Antibody variants against a halobacterial cupin domain-containing protein

The target is a cupin domain-containing protein from Halobacteria: MPKVGIGVTDGPREATINRSEANPLLPEDGGMTVETVTPDELEAAESTPGVVRETVFETANNVMVRSRVAPGTTTGWHHHGDRHVYGYVIEGSGAVEYGSSGGETAETSTGEFFYISPGTVHRDINPTSEETVVLVNFVGTGPAVVNVDGPGAE

The starting antibody Fv, numbered sequentially along each chain: VH: QVQLQQSGPRLVRPSQTLSLTCAISGDSVGRRFIVWSWIRQSPSRGLEWLGRTLYGSKWYNDYAVSVKSRITVNPDTSRNQFTLQLNSVTPEDTALYYCARQSFRGGGGAFDYWGQGTLVTVSS VL: QSALTQPASVSGSPGQSITISCTGTSSDIGYADLVSWYQQHPDKAPKVLLYDVTKRASGVSSRFSGSKSGNTASLTISGLQAEDQADYHCSSQNSGPLWVFGGGTKLTVL

This is the structural model for those sequences.
Amino acid sequence: MPKVGIGVTDGPREATINRSEANPLLPEDGGMTVETVTPDELEAAESTPGVVRETVFETANNVMVRSRVAPGTTTGWHHHGDRHVYGYVIEGSGAVEYGSSGGETAETSTGEFFYISPGTVHRDINPTSEETVVLVNFVGTGPAVVNVDGPGAE
Amino acid sequence: QVQLQQSGPRLVRPSQTLSLTCAISGDSVGRRFIVWSWIRQSPSRGLEWLGRTLYGSKWYNDYAVSVKSRITVNPDTSRNQFTLQLNSVTPEDTALYYCARQSFRGGGGAFDYWGQGTLVTVSS
Amino acid sequence: QSALTQPASVSGSPGQSITISCTGTSSDIGYADLVSWYQQHPDKAPKVLLYDVTKRASGVSSRFSGSKSGNTASLTISGLQAEDQADYHCSSQNSGPLWVFGGGTKLTVL
Repeated sequence: MPKVGIGVTDGPREATINRSEANPLLPEDGGMTVETVTPDELEAAESTPGVVRETVFETANNVMVRSRVAPGTTTGWHHHGDRHVYGYVIEGSGAVEYGSSGGETAETSTGEFFYISPGTVHRDINPTSEETVVLVNFVGTGPAVVNVDGPGAE
Repeated sequence: QVQLQQSGPRLVRPSQTLSLTCAISGDSVGRRFIVWSWIRQSPSRGLEWLGRTLYGSKWYNDYAVSVKSRITVNPDTSRNQFTLQLNSVTPEDTALYYCARQSFRGGGGAFDYWGQGTLVTVSS
Repeated sequence: QSALTQPASVSGSPGQSITISCTGTSSDIGYADLVSWYQQHPDKAPKVLLYDVTKRASGVSSRFSGSKSGNTASLTISGLQAEDQADYHCSSQNSGPLWVFGGGTKLTVL
């Protein structure tokens, strides 16, 4: 099974998200198809503390992931390189801290959408006592996660 | 400027319910991802986090294992306050009680504003 | 018992540097970088000094700095001054949505 290197490494290193071997790769020959997957068929890929990523579909320029964010999670600071991140909250609540001093906050909850532009340093927060489930597309190429020490000068 | 003003009785008899109120000015109890907590302090246990309320997709409440069978923390958006109820108190619940704001909006979950404190004595 | 271990007391002379440790486990200090430090003068509420391990709260002197290695966080106070005499508390997220405090450290400035 071909593996597109998606994994998480410590910052400031580049990272990719590993494909779950339980999720079939899409056809490489460019055949016309419709593919479906059920939630029960998803398996956890390599993840960060508090965040379990389940690869749903992967193409040359997009990785679709279902992320499960554990209660009380605050991630480390990171960005997504040249990738555009498009998100939808399936269930729960979350926030993204960003900005040059880390003082900006974008909040989402069930049924809401979010977008993170390339190179935007941020961290993801689920301060609630319930899991948050998010659908995420990492659109583009290059590392999916680049960990950094923080947003910079305050 | 955010300010937290506590009120409530300072003497409670054993087996009764301890009730405290924290009134908020300069912020809203219902603002998403601001956490409103109760913390107590005693010479023997130091600072002890008791529980919290916060609004996200709904209201969430979480309590320390040591008290979770006896504690309730309730928000009141109409009065912009939150309360602590601790049932079945014993002398071991004698402590200085604080309410505090905990911010995940740029504060890393730190307790950045505290009430003035209420010394509660549990005695007959 | 406090969930996080701090020394009961430390002392220093004006102008010196001191360090206060806060030791926990992989379930709290070692779980995430959500360590905060508080200063508490007698008869006053605690006041936040540091958050996110190293970040100073607004208005806090650069004499206060923080670090973390493994399951131990540290607060360093340089250039000790008489007004630094106080109790110092650490806190950390416990794994999940819970929070814990250290037992507190009394700093005496001699």

Every structure here, and every gain, loss or tie in binding, is a computational estimate rather than a measurement.

The first round makes heavy-chain F33L with light-chain K55R, and this variant is predicted to be a far stronger binder than the start. In CDR-H1, F33 lies across target S93, G94, A95, E107 and P127, whereas the smaller leucine covers just G94, A95 and P127. In CDR-L2, K55 only grazes the target, while arginine reaches the backbone of target S101 with a hydrogen bond. This comparison alone cannot divide the credit, and both mutations carry forward.

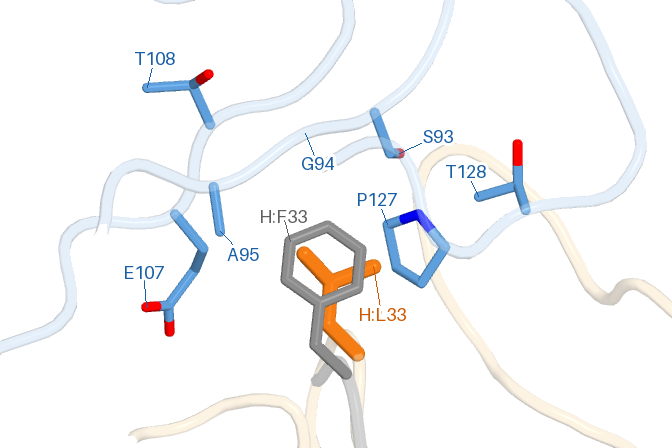
Heavy-chain F33L beside target G94, A95 and P127, with the old side chain gray, the new one orange and target residues blue. In every panel, a dashed line is a polar contact in that particular model; some don't hold up in repeat predictions, and the text doesn't count them.

With heavy-chain L33F/S57R, the antibody is modelled to bind less tightly than the best design so far. Phenylalanine regains its broader footprint. In CDR-H2, R57 forms salt bridges with target E91 and E130, but heavy-chain K58 loses its own bridge to E130. The returning ring may fit less well, or the arginine may simply compete with its neighbour. Neither is kept.

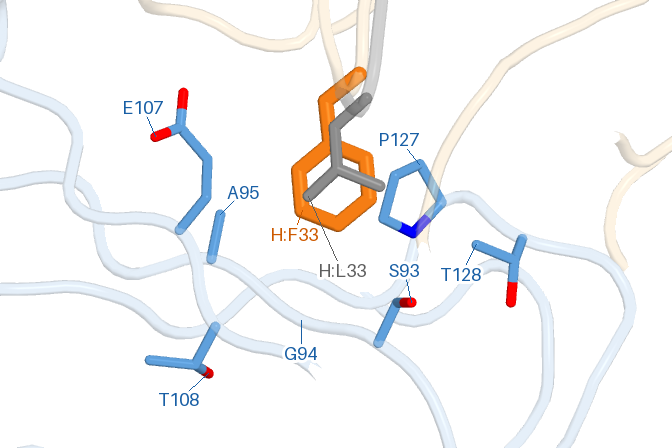
Heavy-chain L33F with target S93, G94, A95, E107 and P127.

Against the best design so far, heavy-chain F104I/G107N likely ties on predicted binding. In CDR-H3, F104 rests on target I125 and P127; isoleucine keeps I125 and trades P127 for T105. Heavy-chain G107 only brushes target E97, and asparagine finds no lasting partner. The pair seems to shuffle contacts without adding much, and is left behind.

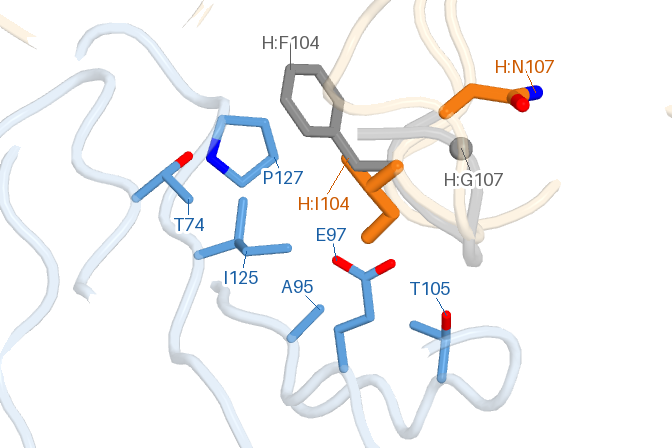
Heavy-chain F104I/G107N near target E97, T105, I125 and P127.

The heavy-chain R32Y/F104G variant is computed to be little different from the best design so far. In CDR-H1, tyrosine gives up the arginine's salt bridge to target E112, but lies along E107, T108 and S109 and hydrogen bonds to S93 and the T108 backbone. Glycine loses the phenylalanine's packing on target I125 and P127. A gain may offset a loss, or both positions may be tolerant. Neither mutation is retained.

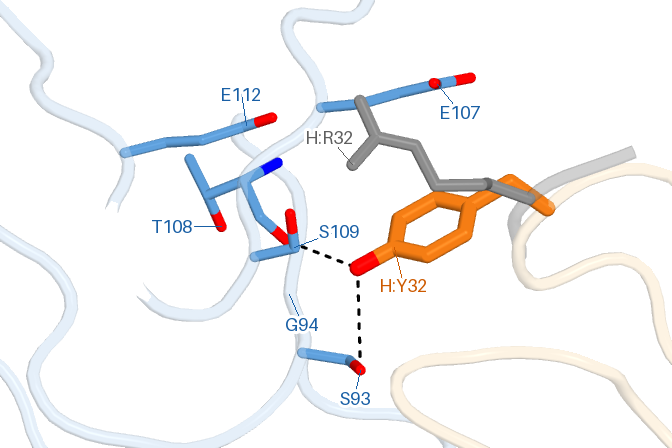
Heavy-chain R32Y with target S93, E107, T108, S109 and E112.

Light-chain D52T is predicted to bind the target less tightly than the best design so far. This CDR-L2 aspartate forms a salt bridge with R123 on a target strand, and the neutral threonine hardly reaches that arginine. Since the mutation comes alone, the lost charge pair is the likely cause, and D52 stays.

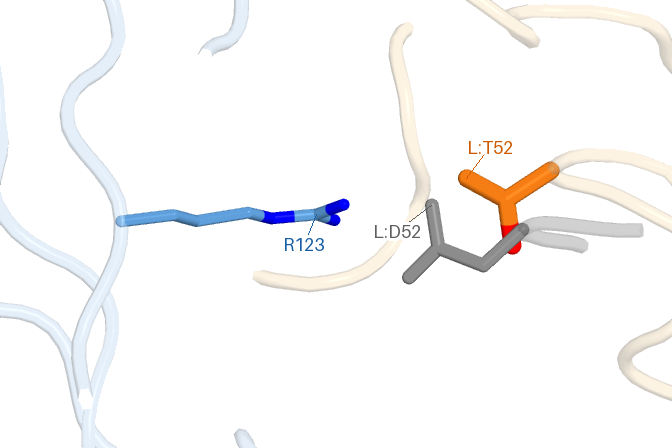
Light-chain D52T opposite target R123.

Heavy-chain S57E likely wins on computed binding against the best design so far. Serine sits against target G92 and bonds to S93 through its own backbone. Glutamate preserves both contacts, reaches target T110 and adds hydrogen bonds to the side chain and backbone of S93. These additions apparently outweigh the cost of approaching the like-charged target E130. E57 carries forward.

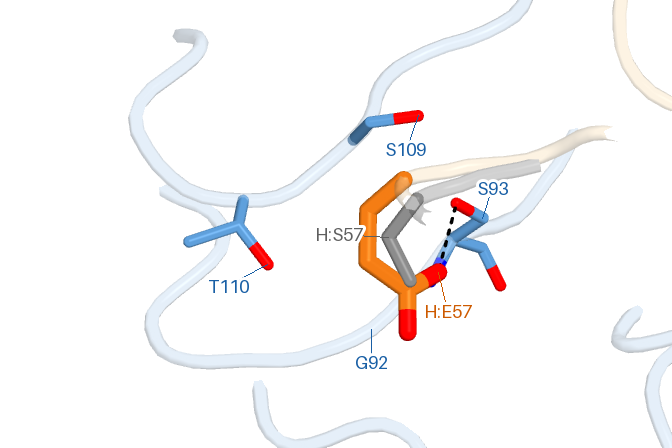
Heavy-chain S57E among target G92, S93, S109 and T110.

The heavy-chain R52A variant is expected to be a weaker binder than the best design so far. This CDR-H2 arginine donates a hydrogen bond to the backbone of target P127, while alanine makes no stable contact. The long donor probably helps secure that target loop, and R52 is retained.

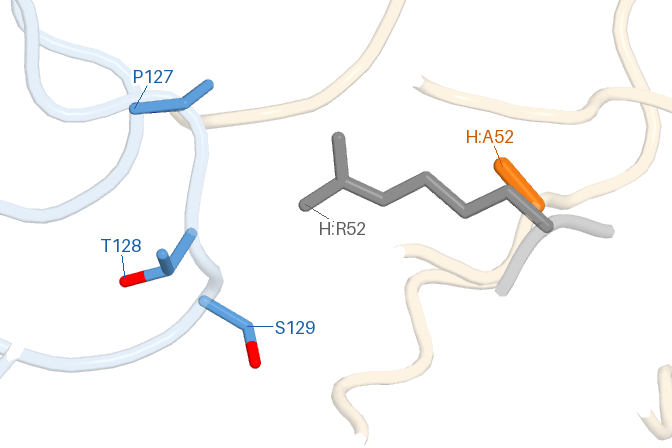
Heavy-chain R52A beside target P127, T128 and S129.

Light-chain R55K is modelled to bind about as tightly as the best design so far. Returning to lysine removes the hydrogen bond to the target S101 backbone and leaves a glancing contact with P151. That this costs so little suggests heavy-chain F33L supplies most of the first round's gain, although the background now includes heavy-chain E57. R55 remains in place.

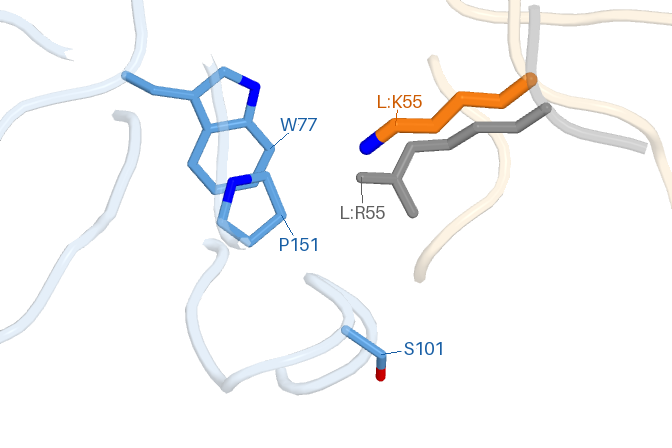
Light-chain R55K near target W77, S101 and P151.

Against the best design so far, heavy-chain Y60R likely loses on predicted binding, and by a wide margin. The CDR-H2 tyrosine packs against target T128 and E130; arginine touches both and even adds a salt bridge to E130. Elsewhere, heavy-chain L33, L54 and R105 lose contacts with target S93, P127 and T105, respectively. Perhaps the flat ring seats the surrounding interface in a way a flexible, charged chain cannot. Y60 stays.

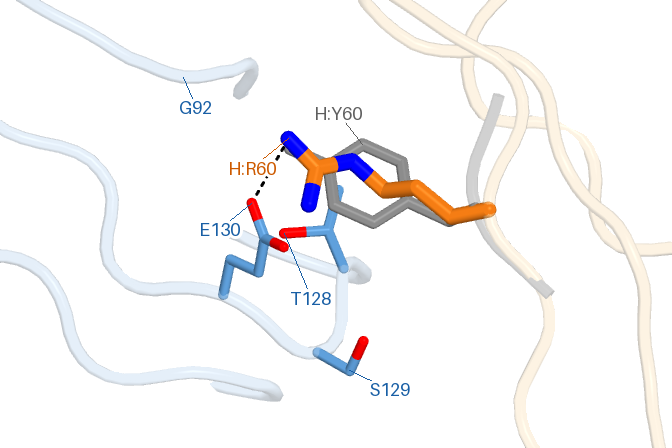
Heavy-chain Y60R with target T128, S129 and E130.

The heavy-chain L54F/E57S variant is computed to be a far weaker binder than the best design so far. In CDR-H2, L54 touches target P127 and T128, but phenylalanine keeps only T128. Serine gives up the glutamate's packing on target G92 and T110 and part of its hydrogen bonding to S93. Undoing S57E plausibly explains some of the drop, while the bulkier ring's share is not isolated. Both mutations are dropped.

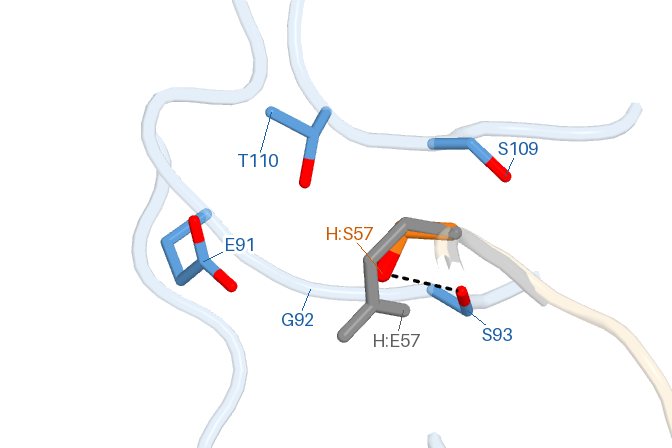
Heavy-chain E57S beside target G92, S93 and T110.

Light on its flanks or heavy, the chain's other residues stay fixed for heavy-chain G106Y, which is predicted to bind about as tightly as the best design so far. This CDR-H3 glycine skims target E97, G102 and G103, and tyrosine likewise only brushes E97 and R123. There seems to be room for a ring but little for it to grip, so glycine remains.

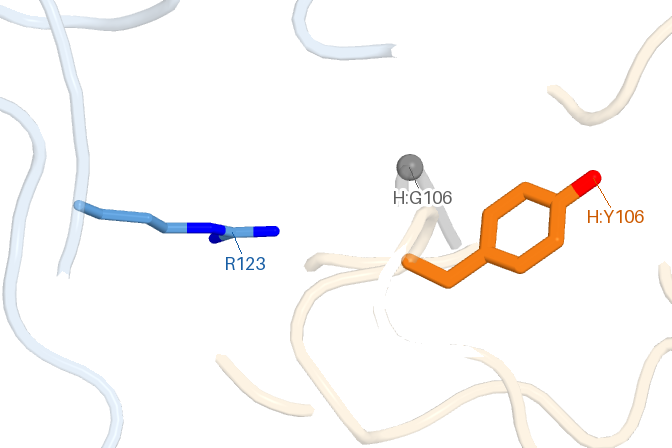
Heavy-chain G106Y near target R123, with the old binder laid onto the new pose.

Heavy-chain L33Q/R52M likely loses heavily to the best design so far on modelled binding. Beforehand, L33 covers the target patch around G94, A95 and P127, and R52 bonds to the P127 backbone. The variant cannot be placed reliably on the target, so there are no new contacts to interpret. Chemically, glutamine brings a polar amide to a largely nonpolar patch, and methionine lacks arginine's donor groups. Either could contribute, and neither is kept.

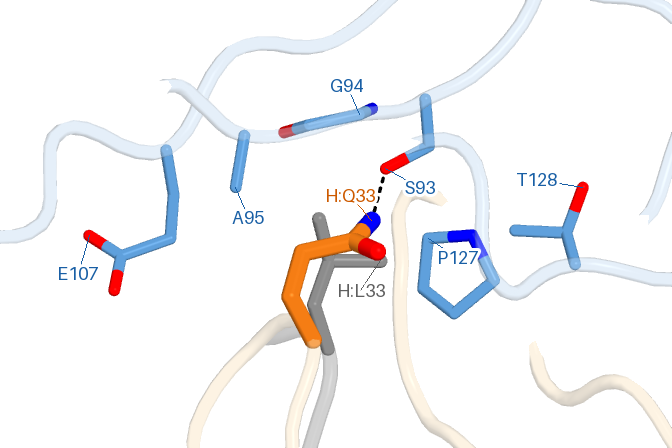
Heavy-chain L33Q with target S93, G94, A95, E107 and P127.

The heavy-chain G56E/F104Y variant is predicted to be a stronger binder than the best design so far. In CDR-H2, G56 scarcely meets the target, whereas glutamate hydrogen bonds to target S93 and packs against S93, P127 and T128. Y104 keeps the phenylalanine's contacts with target I125 and P127. Heavy-chain R32 also rearranges, exchanging bonds to target S109, E112 and the E107 backbone for hydrogen bonds to S93 and the G94 backbone and a salt bridge to E107. The new contacts point toward E56, but its effect is not isolated. Both mutations carry forward.

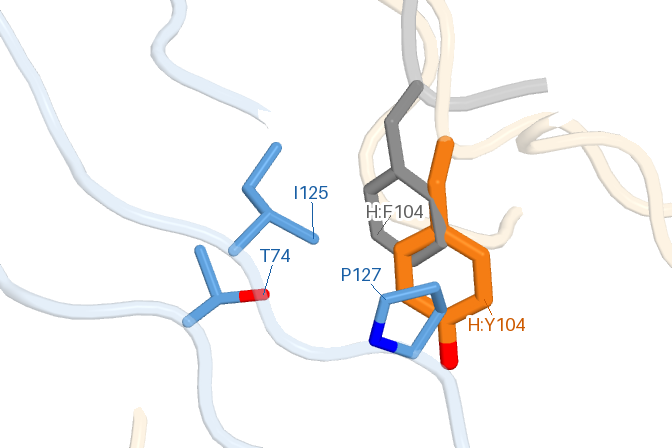
Heavy-chain F104Y beside target T74, I125 and P127.

With light-chain Y31V/Q93N, binding is expected to be about as tight as in the best design so far. In CDR-L1, valine keeps the tyrosine's packing on target P49 but loses its hydrogen bond to the G50 backbone. In CDR-L3, the shorter asparagine loses the glutamine's bond to the target G72 backbone. These bonds may matter little, or a new one between heavy-chain Y60 and target E130 may compensate. The pair is not adopted.

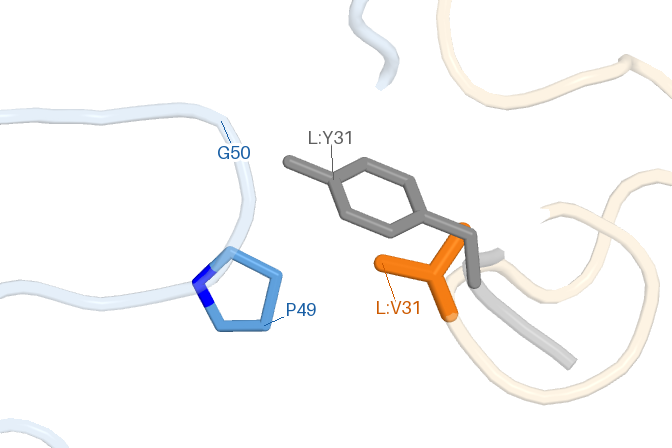
Light-chain Y31V next to target P49 and G50.

The best design overall carries heavy-chain F33L/G56E/S57E/F104Y and light-chain K55R, has a confidently modelled interface, and is predicted to bind far better than the start: VH: QVQLQQSGPRLVRPSQTLSLTCAISGDSVGRRLIVWSWIRQSPSRGLEWLGRTLYEEKWYNDYAVSVKSRITVNPDTSRNQFTLQLNSVTPEDTALYYCARQSYRGGGGAFDYWGQGTLVTVSS VL: QSALTQPASVSGSPGQSITISCTGTSSDIGYADLVSWYQQHPDKAPKVLLYDVTRRASGVSSRFSGSKSGNTASLTISGLQAEDQADYHCSSQNSGPLWVFGGGTKLTVL

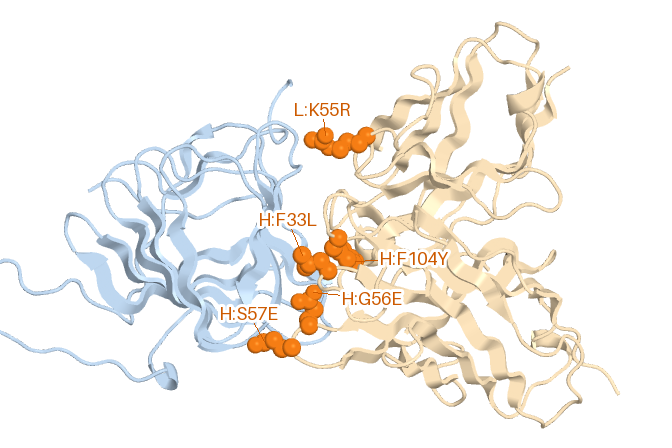
The whole final complex, with the target pale blue, the binder pale orange and side chains that differ from the start as orange spheres.

The predictions favor a binder whose CDR-H1 and CDR-H2 fit closely against target G92 to A95 and the loop from P127 to E130. On the heavy chain, that means leucine at 33 over the small nonpolar patch, arginine at 52 to reach the target P127 backbone, and tyrosine at 60 against target T128 and E130. Glutamate at heavy-chain 57 is favored for hydrogen bonding around target S93, while heavy-chain L54, E56 and Y104 have support only from paired mutations. On the light chain, aspartate at 52 is favored opposite target R123.

Heavy-chain 32, 104, 106 and 107 and light-chain 31, 55 and 93 appear more forgiving, though most are varied only in pairs. The predictions argue against removing the light-chain D52 charge or the heavy-chain R52 donor and, less directly, against a ring or an amide at heavy-chain 33. They also discourage adding arginine simply to pair with target E130: both variants that do so gain the salt bridge yet are predicted to bind more weakly.